A methionine on a helix of the recombination protein RecR, here from candidate-phyla bacteria, lies against four side chains of an 89-residue minibinder. Nearby, the target offers small hydrophobic residues, several charges and the edge of a strand.

Target: MVMVVEEPMDVVAFERGKKYQGVYHVLHGRISPLENIGPDELFINELLSRVKNTKEIIIATNPTMEGEATALYLNKKIKDLPAGRQVKISRLGMGIPTGADLDYADDMTLTQALEGRREI

Starting binder: GFDFEFDFDEGFDIDEDILEKADRVYVLEIDKNNPVRVLPMPPKESIEFIKGEKAKVKLRITKKYIFIEVTTKKGGKTYSVIFEREKKQ

Predicted complex (target, then binder):
């Protein structure tokens, strides 16, 4: 089980709650047309190389326009891989306010988002 | 939140008393080819781990927390040492 986050500090939010037992992948950014940040500037290829050894990928980018765009891109790229049909892809559930960073959420809200995640 | 970022090209030199006020410290070992590892490192050891290293420092202030993230490279790996302090009501 691999949780995909935008920044190292997003790991802290989930570690504080101690409910998540898997490992993390940090993208070091998000897709942002306004800031001219494309997929090639993120650690996406590194994530894709790990798909064949992963049973579930939880896309935990922030619930912002950029975070959702990044999530959509990741979903497509993973599903285009030969191993992509064998991996469960989930997105965090609806408990985190739109436009908010994950570091604003308390442990209960993050737990509810994780438990309410949807396969996509 | 408010973010402030600066580089320590000649070595990390932030007042250790500020870092020692953290309620929690997280040490993330980051390698492009491996999952992120969260290292169990107590606060004083974490400060010694980054002391004198070239580092990028990011200060982030949220509604509930103050974070100091110190990012450095050692032995071909990247480390993010994150000092967290909860703001009082």
């Amino acid at each position: 089980m691999v949780m995909v986050v935008e920044e190292p500090m997003d790991v802290v939010a989930f570690e504080r709650g101690k409910k998540y037992q898997g490992v993390y992948h940090v993208l070091h950014g998000r897709i942002s047309p306004l800031e001219n940040i494309g997929p090639d500037e993120l650690f996406i290829n590194e994530l894709l190389s790990r798909v064949k050894n992963t049973k579930e990928i939880i896309i935990a980018t922030n619930p912002t326009m950029e975070g959702e765009a990044t999530a959509l891109y990741l979903n497509k790229k993973i599903k285009d891989l030969p191993a992509g049909r064998q991996v469960k892809i989930s997105r965090l559930g609806m408990g985190i306010p739109t436009g908010a960073d994950l570091d604003y959420a308390d442990d209960m809200t993050l737990t509810q988002a994780l438990e309410g995640r949807r396969e996509i | 939140g408010f973010d402030f970022e600066f580089d320590f090209d000649e070595g990390f030199d932030i007042d250790e008393d500020i870092l020692e006020k953290a309620d929690r410290v997280y040490v993330l070992e980051i390698d492009k080819n491996n999952p992120v590892r969260v290292l169990p490192m107590p606060p004083k050891e974490s400060i010694e781990f980054i002391k004198g290293e070239k580092a990028k420092v990011k200060l982030r202030i949220t509604k509930k927390y103050i974070f100091i993230e110190v990012t450095t490279k050692k032995g071909g790996k990247t480390y993010s040492v994150i000092f967290e302090r909860e703001k009082k009501q």

All structures here are predicted, and every binding outcome is computed from them rather than measured. Swaps are always in the binder, and each variant is compared with the working design, the best so far.

The binder is first changed by p.Lys32Met and p.Val36Phe, and predicted binding is impaired. Loop residue Lys32 originally rests on target Phe43, while Val36, in the third strand, touches target Tyr24 and Val26 and pairs its backbone with Tyr24. The variant cannot be placed reliably, so neither swap can be singled out, and both are dropped.

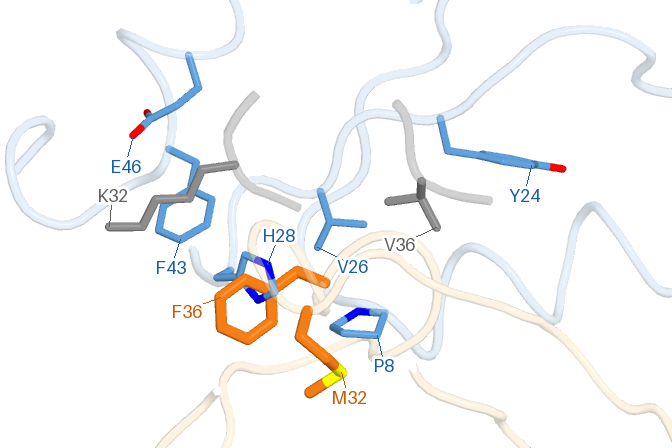
The swaps p.Val36Phe and p.Lys32Met are laid onto the earlier pose, with old side chains gray, new ones orange, and target residues, including Tyr24, Val26 and Phe43, blue. Dashes in these pictures mark polar contacts in a single prediction; some don't hold up in repeat predictions, and the text doesn't count them.

For the variant with p.Leu28Ser, p.Lys32Arg and p.Glu69Ser, the computed result is a large loss. In the working design, Leu28 covers target Pro8 and Val11, Lys32 meets target Phe43, and Glu69 flanks target Met9. Two short serines plausibly leave the helix poorly covered, but no dependable structure confirms this.

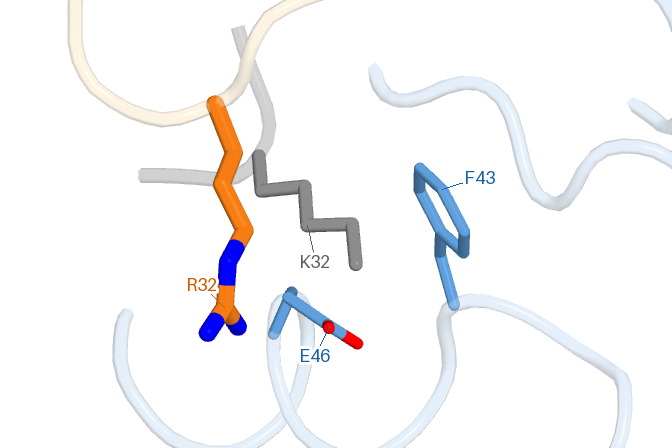
The p.Lys32Arg swap is overlaid on the earlier pose near target Phe43 and Glu46.

Together, p.Asn34Gly and p.Ile82Gln greatly weaken predicted binding. Binder Asn34 only grazes target Arg50, whereas Ile82, in the sixth strand, sits against target Met9 and Val12. The variant's placement is uncertain: an amide may suit that greasy patch badly, or glycine may loosen the third strand.

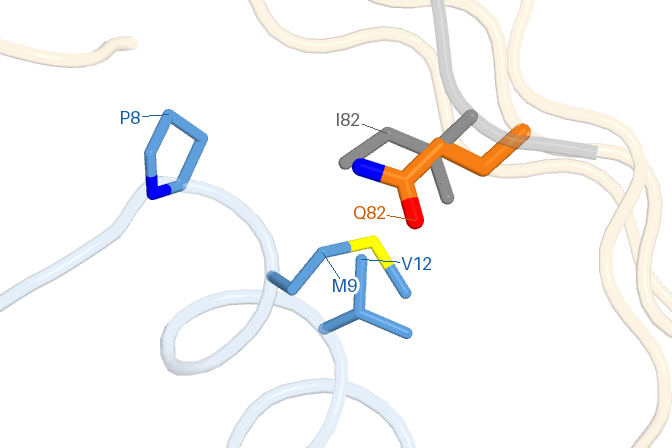
The p.Ile82Gln swap appears with target Pro8, Met9 and Val12.

If p.Val38Ile, p.Arg60His and p.Ile82Met are introduced, the target is expected to find the binder a far looser partner. Val38 normally touches target Glu15, and both Arg60 and Ile82 border target Met9. Two of the swaps preserve hydrophobic character, yet no convincing complex forms, and the cause is unresolved.

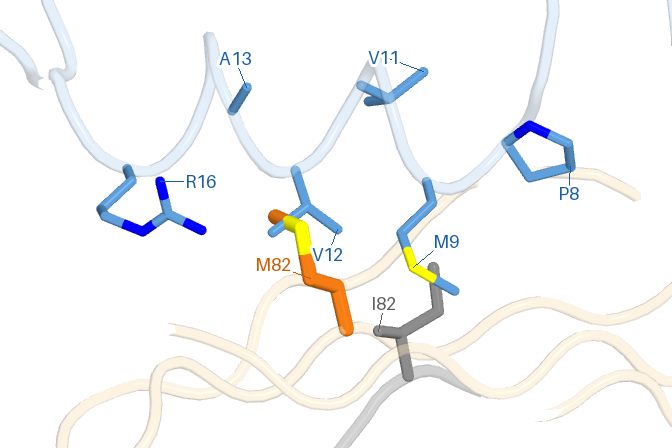
The p.Ile82Met swap is superimposed on the earlier pose beside target Met9, Val12 and their neighbours.

The p.Tyr26Ala swap compromises predicted affinity. From the binder's second strand, the tyrosine lies across target Val12 and Glu15. Alanine is probably too short to replace that packing, and the model no longer settles on a pose. The starting binder remains the working design.

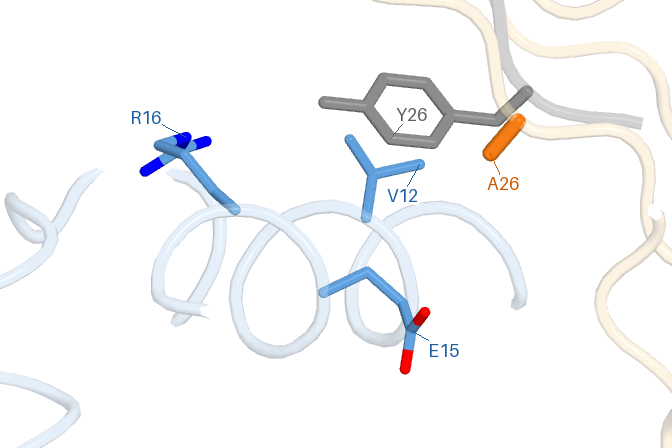
The p.Tyr26Ala swap is shown with target Val12, Glu15 and Arg16.

The binder is changed by p.Phe4Ile, p.Pro35Leu and p.Glu69Gln, and predicted binding is enhanced. Position 4 has no persistent target contact in either form, Leu35 keeps proline's contacts with target Val23 and Arg50, and Gln69 stays on target Met9. The differences lie nearby. Binder Asn34 gains a backbone pairing with target Val26 and a hydrogen bond to target His28, and the backbone of binder Asn33 bonds to target Arg50, while binder Ile30 and Lys32 lose their packing. Removing proline may free the third strand to pair better, though no swap is isolated. All three are carried forward.

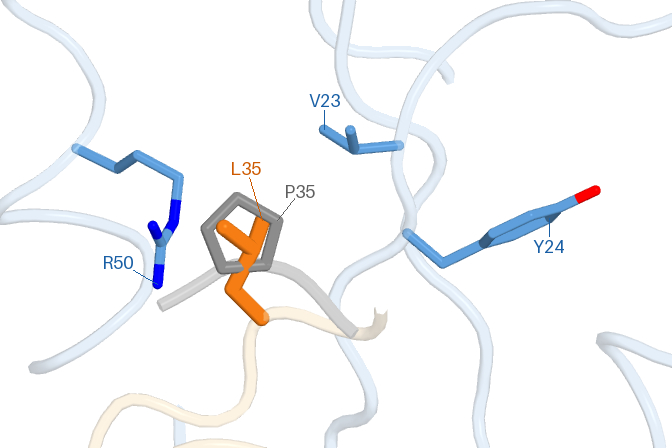
The p.Pro35Leu swap is drawn with target Val23, Tyr24 and Arg50.

For p.Asn34Tyr with p.Val36Leu, the modelled result is a heavy loss against the new working design. Both original residues pair with the target's strand, at Val26 and Tyr24 respectively, and Asn34 also reaches target His28 and Phe43. A bulky ring may not fit the asparagine's niche, but without a trustworthy pose the two effects cannot be separated.

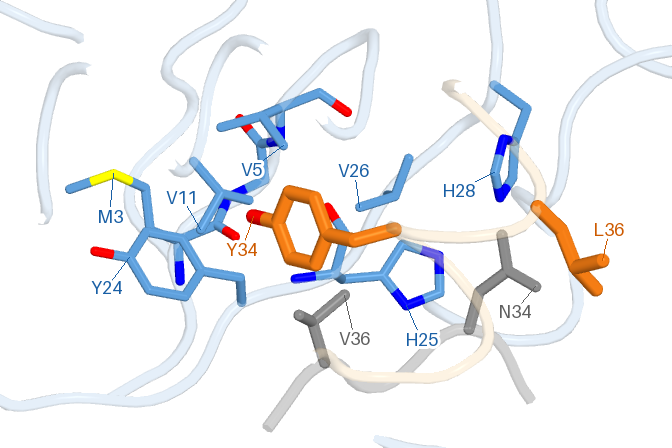
The swaps p.Asn34Tyr and p.Val36Leu are laid onto the earlier pose along target Tyr24, His25, Val26 and His28.

Combining p.Val36Thr and p.Arg60Ile sharply weakens predicted binding. Threonine brings a hydroxyl to where valine meets target Tyr24 and Val26. Arg60, besides touching target Met9, now forms a salt bridge with target Asp103 that isoleucine cannot make. Either change could explain why the variant has no clear placement.

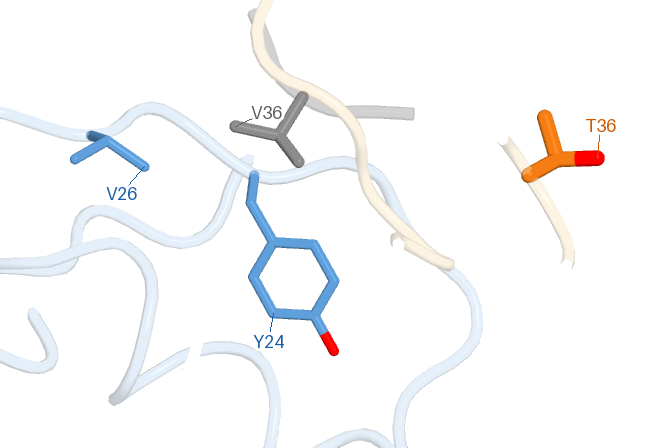
The p.Val36Thr swap is overlaid on the earlier pose by target Tyr24 and Val26.

If p.Phe67Tyr is introduced, the target is expected to find an essentially unchanged partner. This fifth-strand ring keeps its contact with target Met9, adds target Val12 and forms a hydrogen bond with target Arg16. The cost of taking the hydroxyl out of water may offset these gains. Phe67 stays.

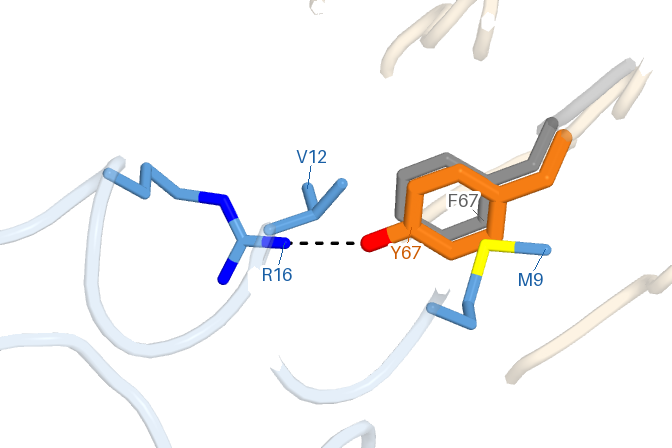
The p.Phe67Tyr swap appears among target Met9, Val12 and Arg16.

The p.Val36Ile swap boosts predicted affinity. Isoleucine retains the backbone bond to target Tyr24 and the packing against target Tyr24 and Val26. Elsewhere, binder Ile30, Asn34 and Phe67 gain packing with target Pro8, Val26 and Val12, respectively. One extra carbon seems to improve the fit without disturbing the strand, and Ile36 joins the working design.

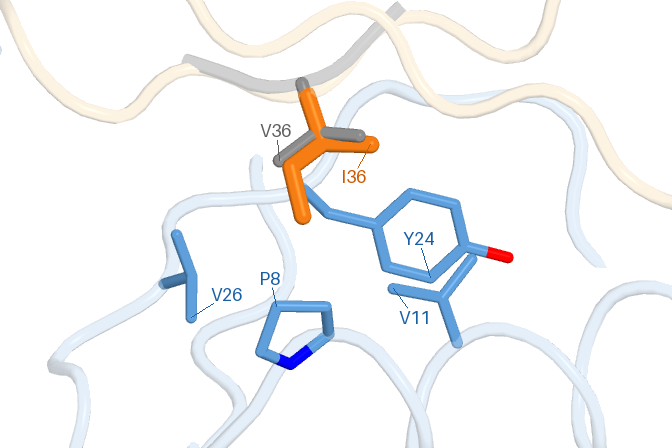
The p.Val36Ile swap is shown with target Pro8, Val11, Tyr24 and Val26.

The binder is changed by p.Leu35Tyr and p.Ile36Leu, and computed binding improves. Both positions actually give up contacts: Tyr35 keeps target Arg50 but loses Val23, and Leu36 keeps only its packing against target Tyr24. Binder Ile30 and Asn33 also release target Pro8 and Arg50. Binder Asn34, however, trades its backbone pairing with target Val26 for a side-chain bond to that backbone, and now both touches and hydrogen-bonds to target His25. This rearrangement may account for the gain, and both swaps are kept. Leucine's acceptance here also suggests that Tyr34 was the main burden when the two appeared together.

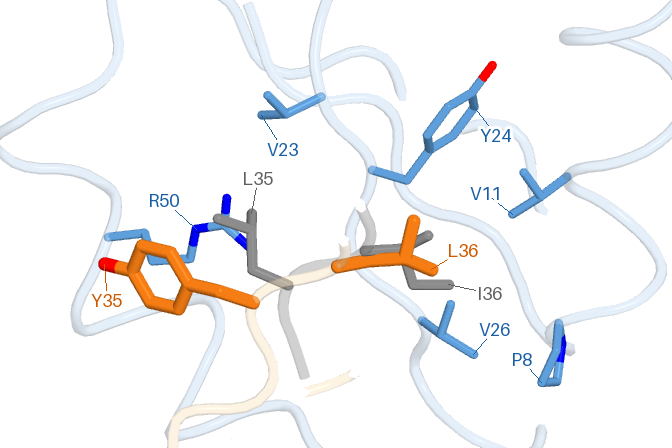
The swaps p.Ile36Leu and p.Leu35Tyr are drawn near target Val23, Tyr24, Val26 and Arg50.

For p.Leu28Arg with p.Lys63Trp, the prediction is a large loss. Arginine brings charge to where Leu28 covers the nonpolar target Pro8 and Val11. Lys63, in a loop, bonds to target Asp106 through its backbone, which tryptophan could in principle also do. Arginine is thus the likelier cause, although the variant yields no reliable complex.

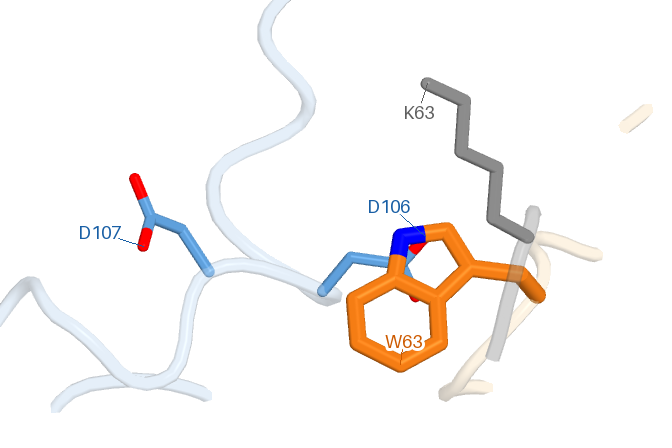
The p.Lys63Trp swap is superimposed on the earlier pose next to target Asp106 and Asp107.

In the third strand, p.Val38Tyr greatly weakens modelled binding. Valine rests against target Glu15, whereas tyrosine hardly reaches it. The binder shifts, and its Phe67 loses target Val12, suggesting that the ring cannot be accommodated in the original arrangement.

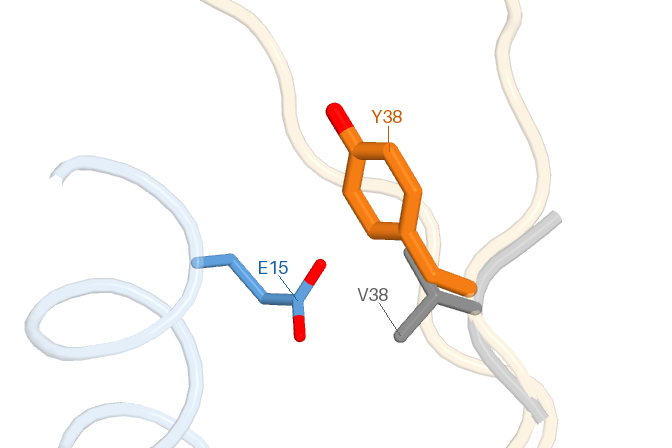
The p.Val38Tyr swap appears with target Glu15.

If p.Asn34Phe and p.Thr62Lys are introduced, the target is expected to find a much looser partner. Phenylalanine cannot reproduce the asparagine's hydrogen bonds to target His25, His28 and the Val26 backbone. Loop residue Thr62 lies against target Asp103 and Asp106 and bonds to the latter, a fit that lysine may lose despite its complementary charge. No credible pose emerges to distinguish these effects.

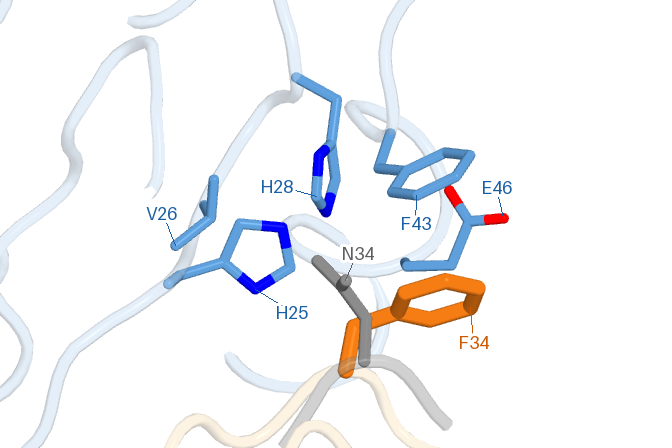
The p.Asn34Phe swap is shown among target His25, Val26, His28, Phe43 and Glu46.

The swaps p.Leu28Met, p.Asn34Asp and p.Ile82Phe severely compromise predicted affinity. Aspartate lacks asparagine's side-chain hydrogen-bond donor and would place a negative charge beside target Glu46. The other swaps reshape the surface covering target Pro8, Met9, Val11 and Val12. With the binder's position undetermined, any of the three may contribute.

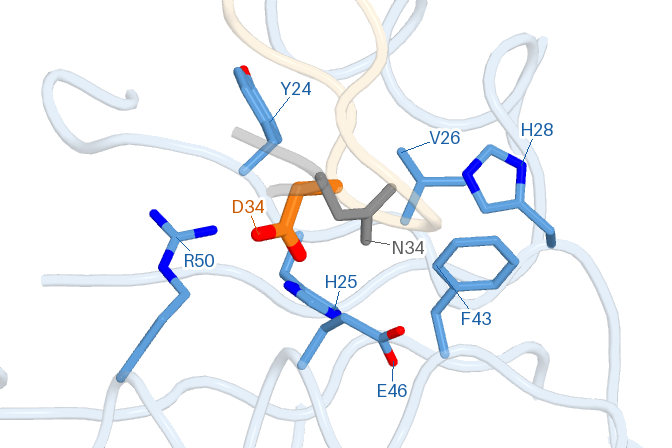
The p.Asn34Asp swap is laid onto the earlier pose near target His25, His28, Phe43 and Glu46.

The binder is changed by p.Leu36Phe, and predicted binding is strongly impaired. The ring leaves target Tyr24 for Val26 and His28, while binder Lys58 and Ile82 pick up target Met9 and Pro8. These new contacts do not compensate, perhaps because phenylalanine is too large for leucine's place. Leu36 is retained.

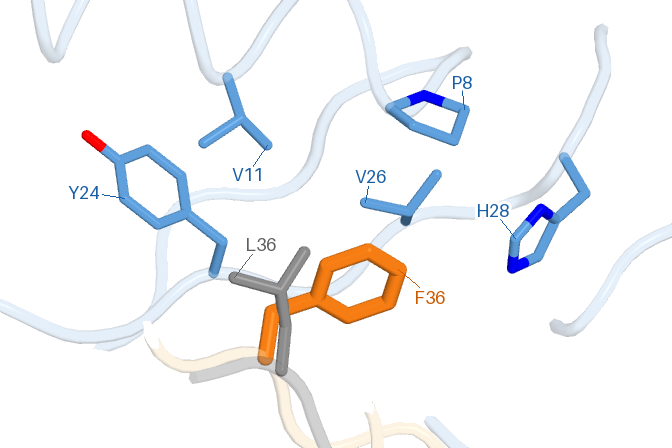
The p.Leu36Phe swap is drawn with target Pro8, Val11, Tyr24, Val26 and His28.

The best design overall differs from the start by p.Phe4Ile, p.Pro35Tyr, p.Val36Leu and p.Glu69Gln. It is predicted to bind far better, and its interface is modelled with confidence.

Final binder: GFDIEFDFDEGFDIDEDILEKADRVYVLEIDKNNYLRVLPMPPKESIEFIKGEKAKVKLRITKKYIFIQVTTKKGGKTYSVIFEREKKQ

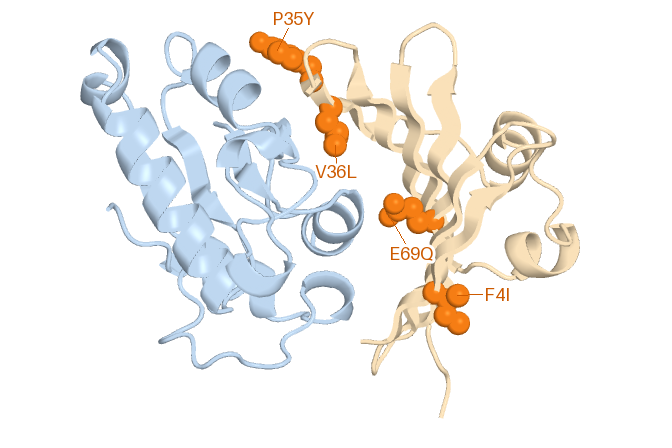
The final complex shows the target in pale blue and the binder in pale orange, with side chains that differ from the start as orange spheres.

Against RecR, the predictions favor a largely hydrophobic sheet over target Pro8, Met9, Val11 and Val12. Binder Tyr26, Leu28, Phe67 and Ile82 supply it, flanked by Arg60 and Gln69, and tyrosine serves about equally at 67. At the rim, binder Tyr65 and Glu84 engage target Arg16, and the binder loop from Thr62 to Lys64 hydrogen-bonds to target Asp106.

Along the binder's third strand, they favor a neutral amide at 34 for the target's histidines and backbone, tyrosine or leucine at 35 against target Arg50, leucine or isoleucine at 36, and a compact valine at 38. The clearest things to avoid, each tested alone, are phenylalanine at 36, tyrosine at 38 and alanine at 26. Combined swaps also argue, less directly, against replacing Asn34 or putting polar side chains at binder positions 28 and 82.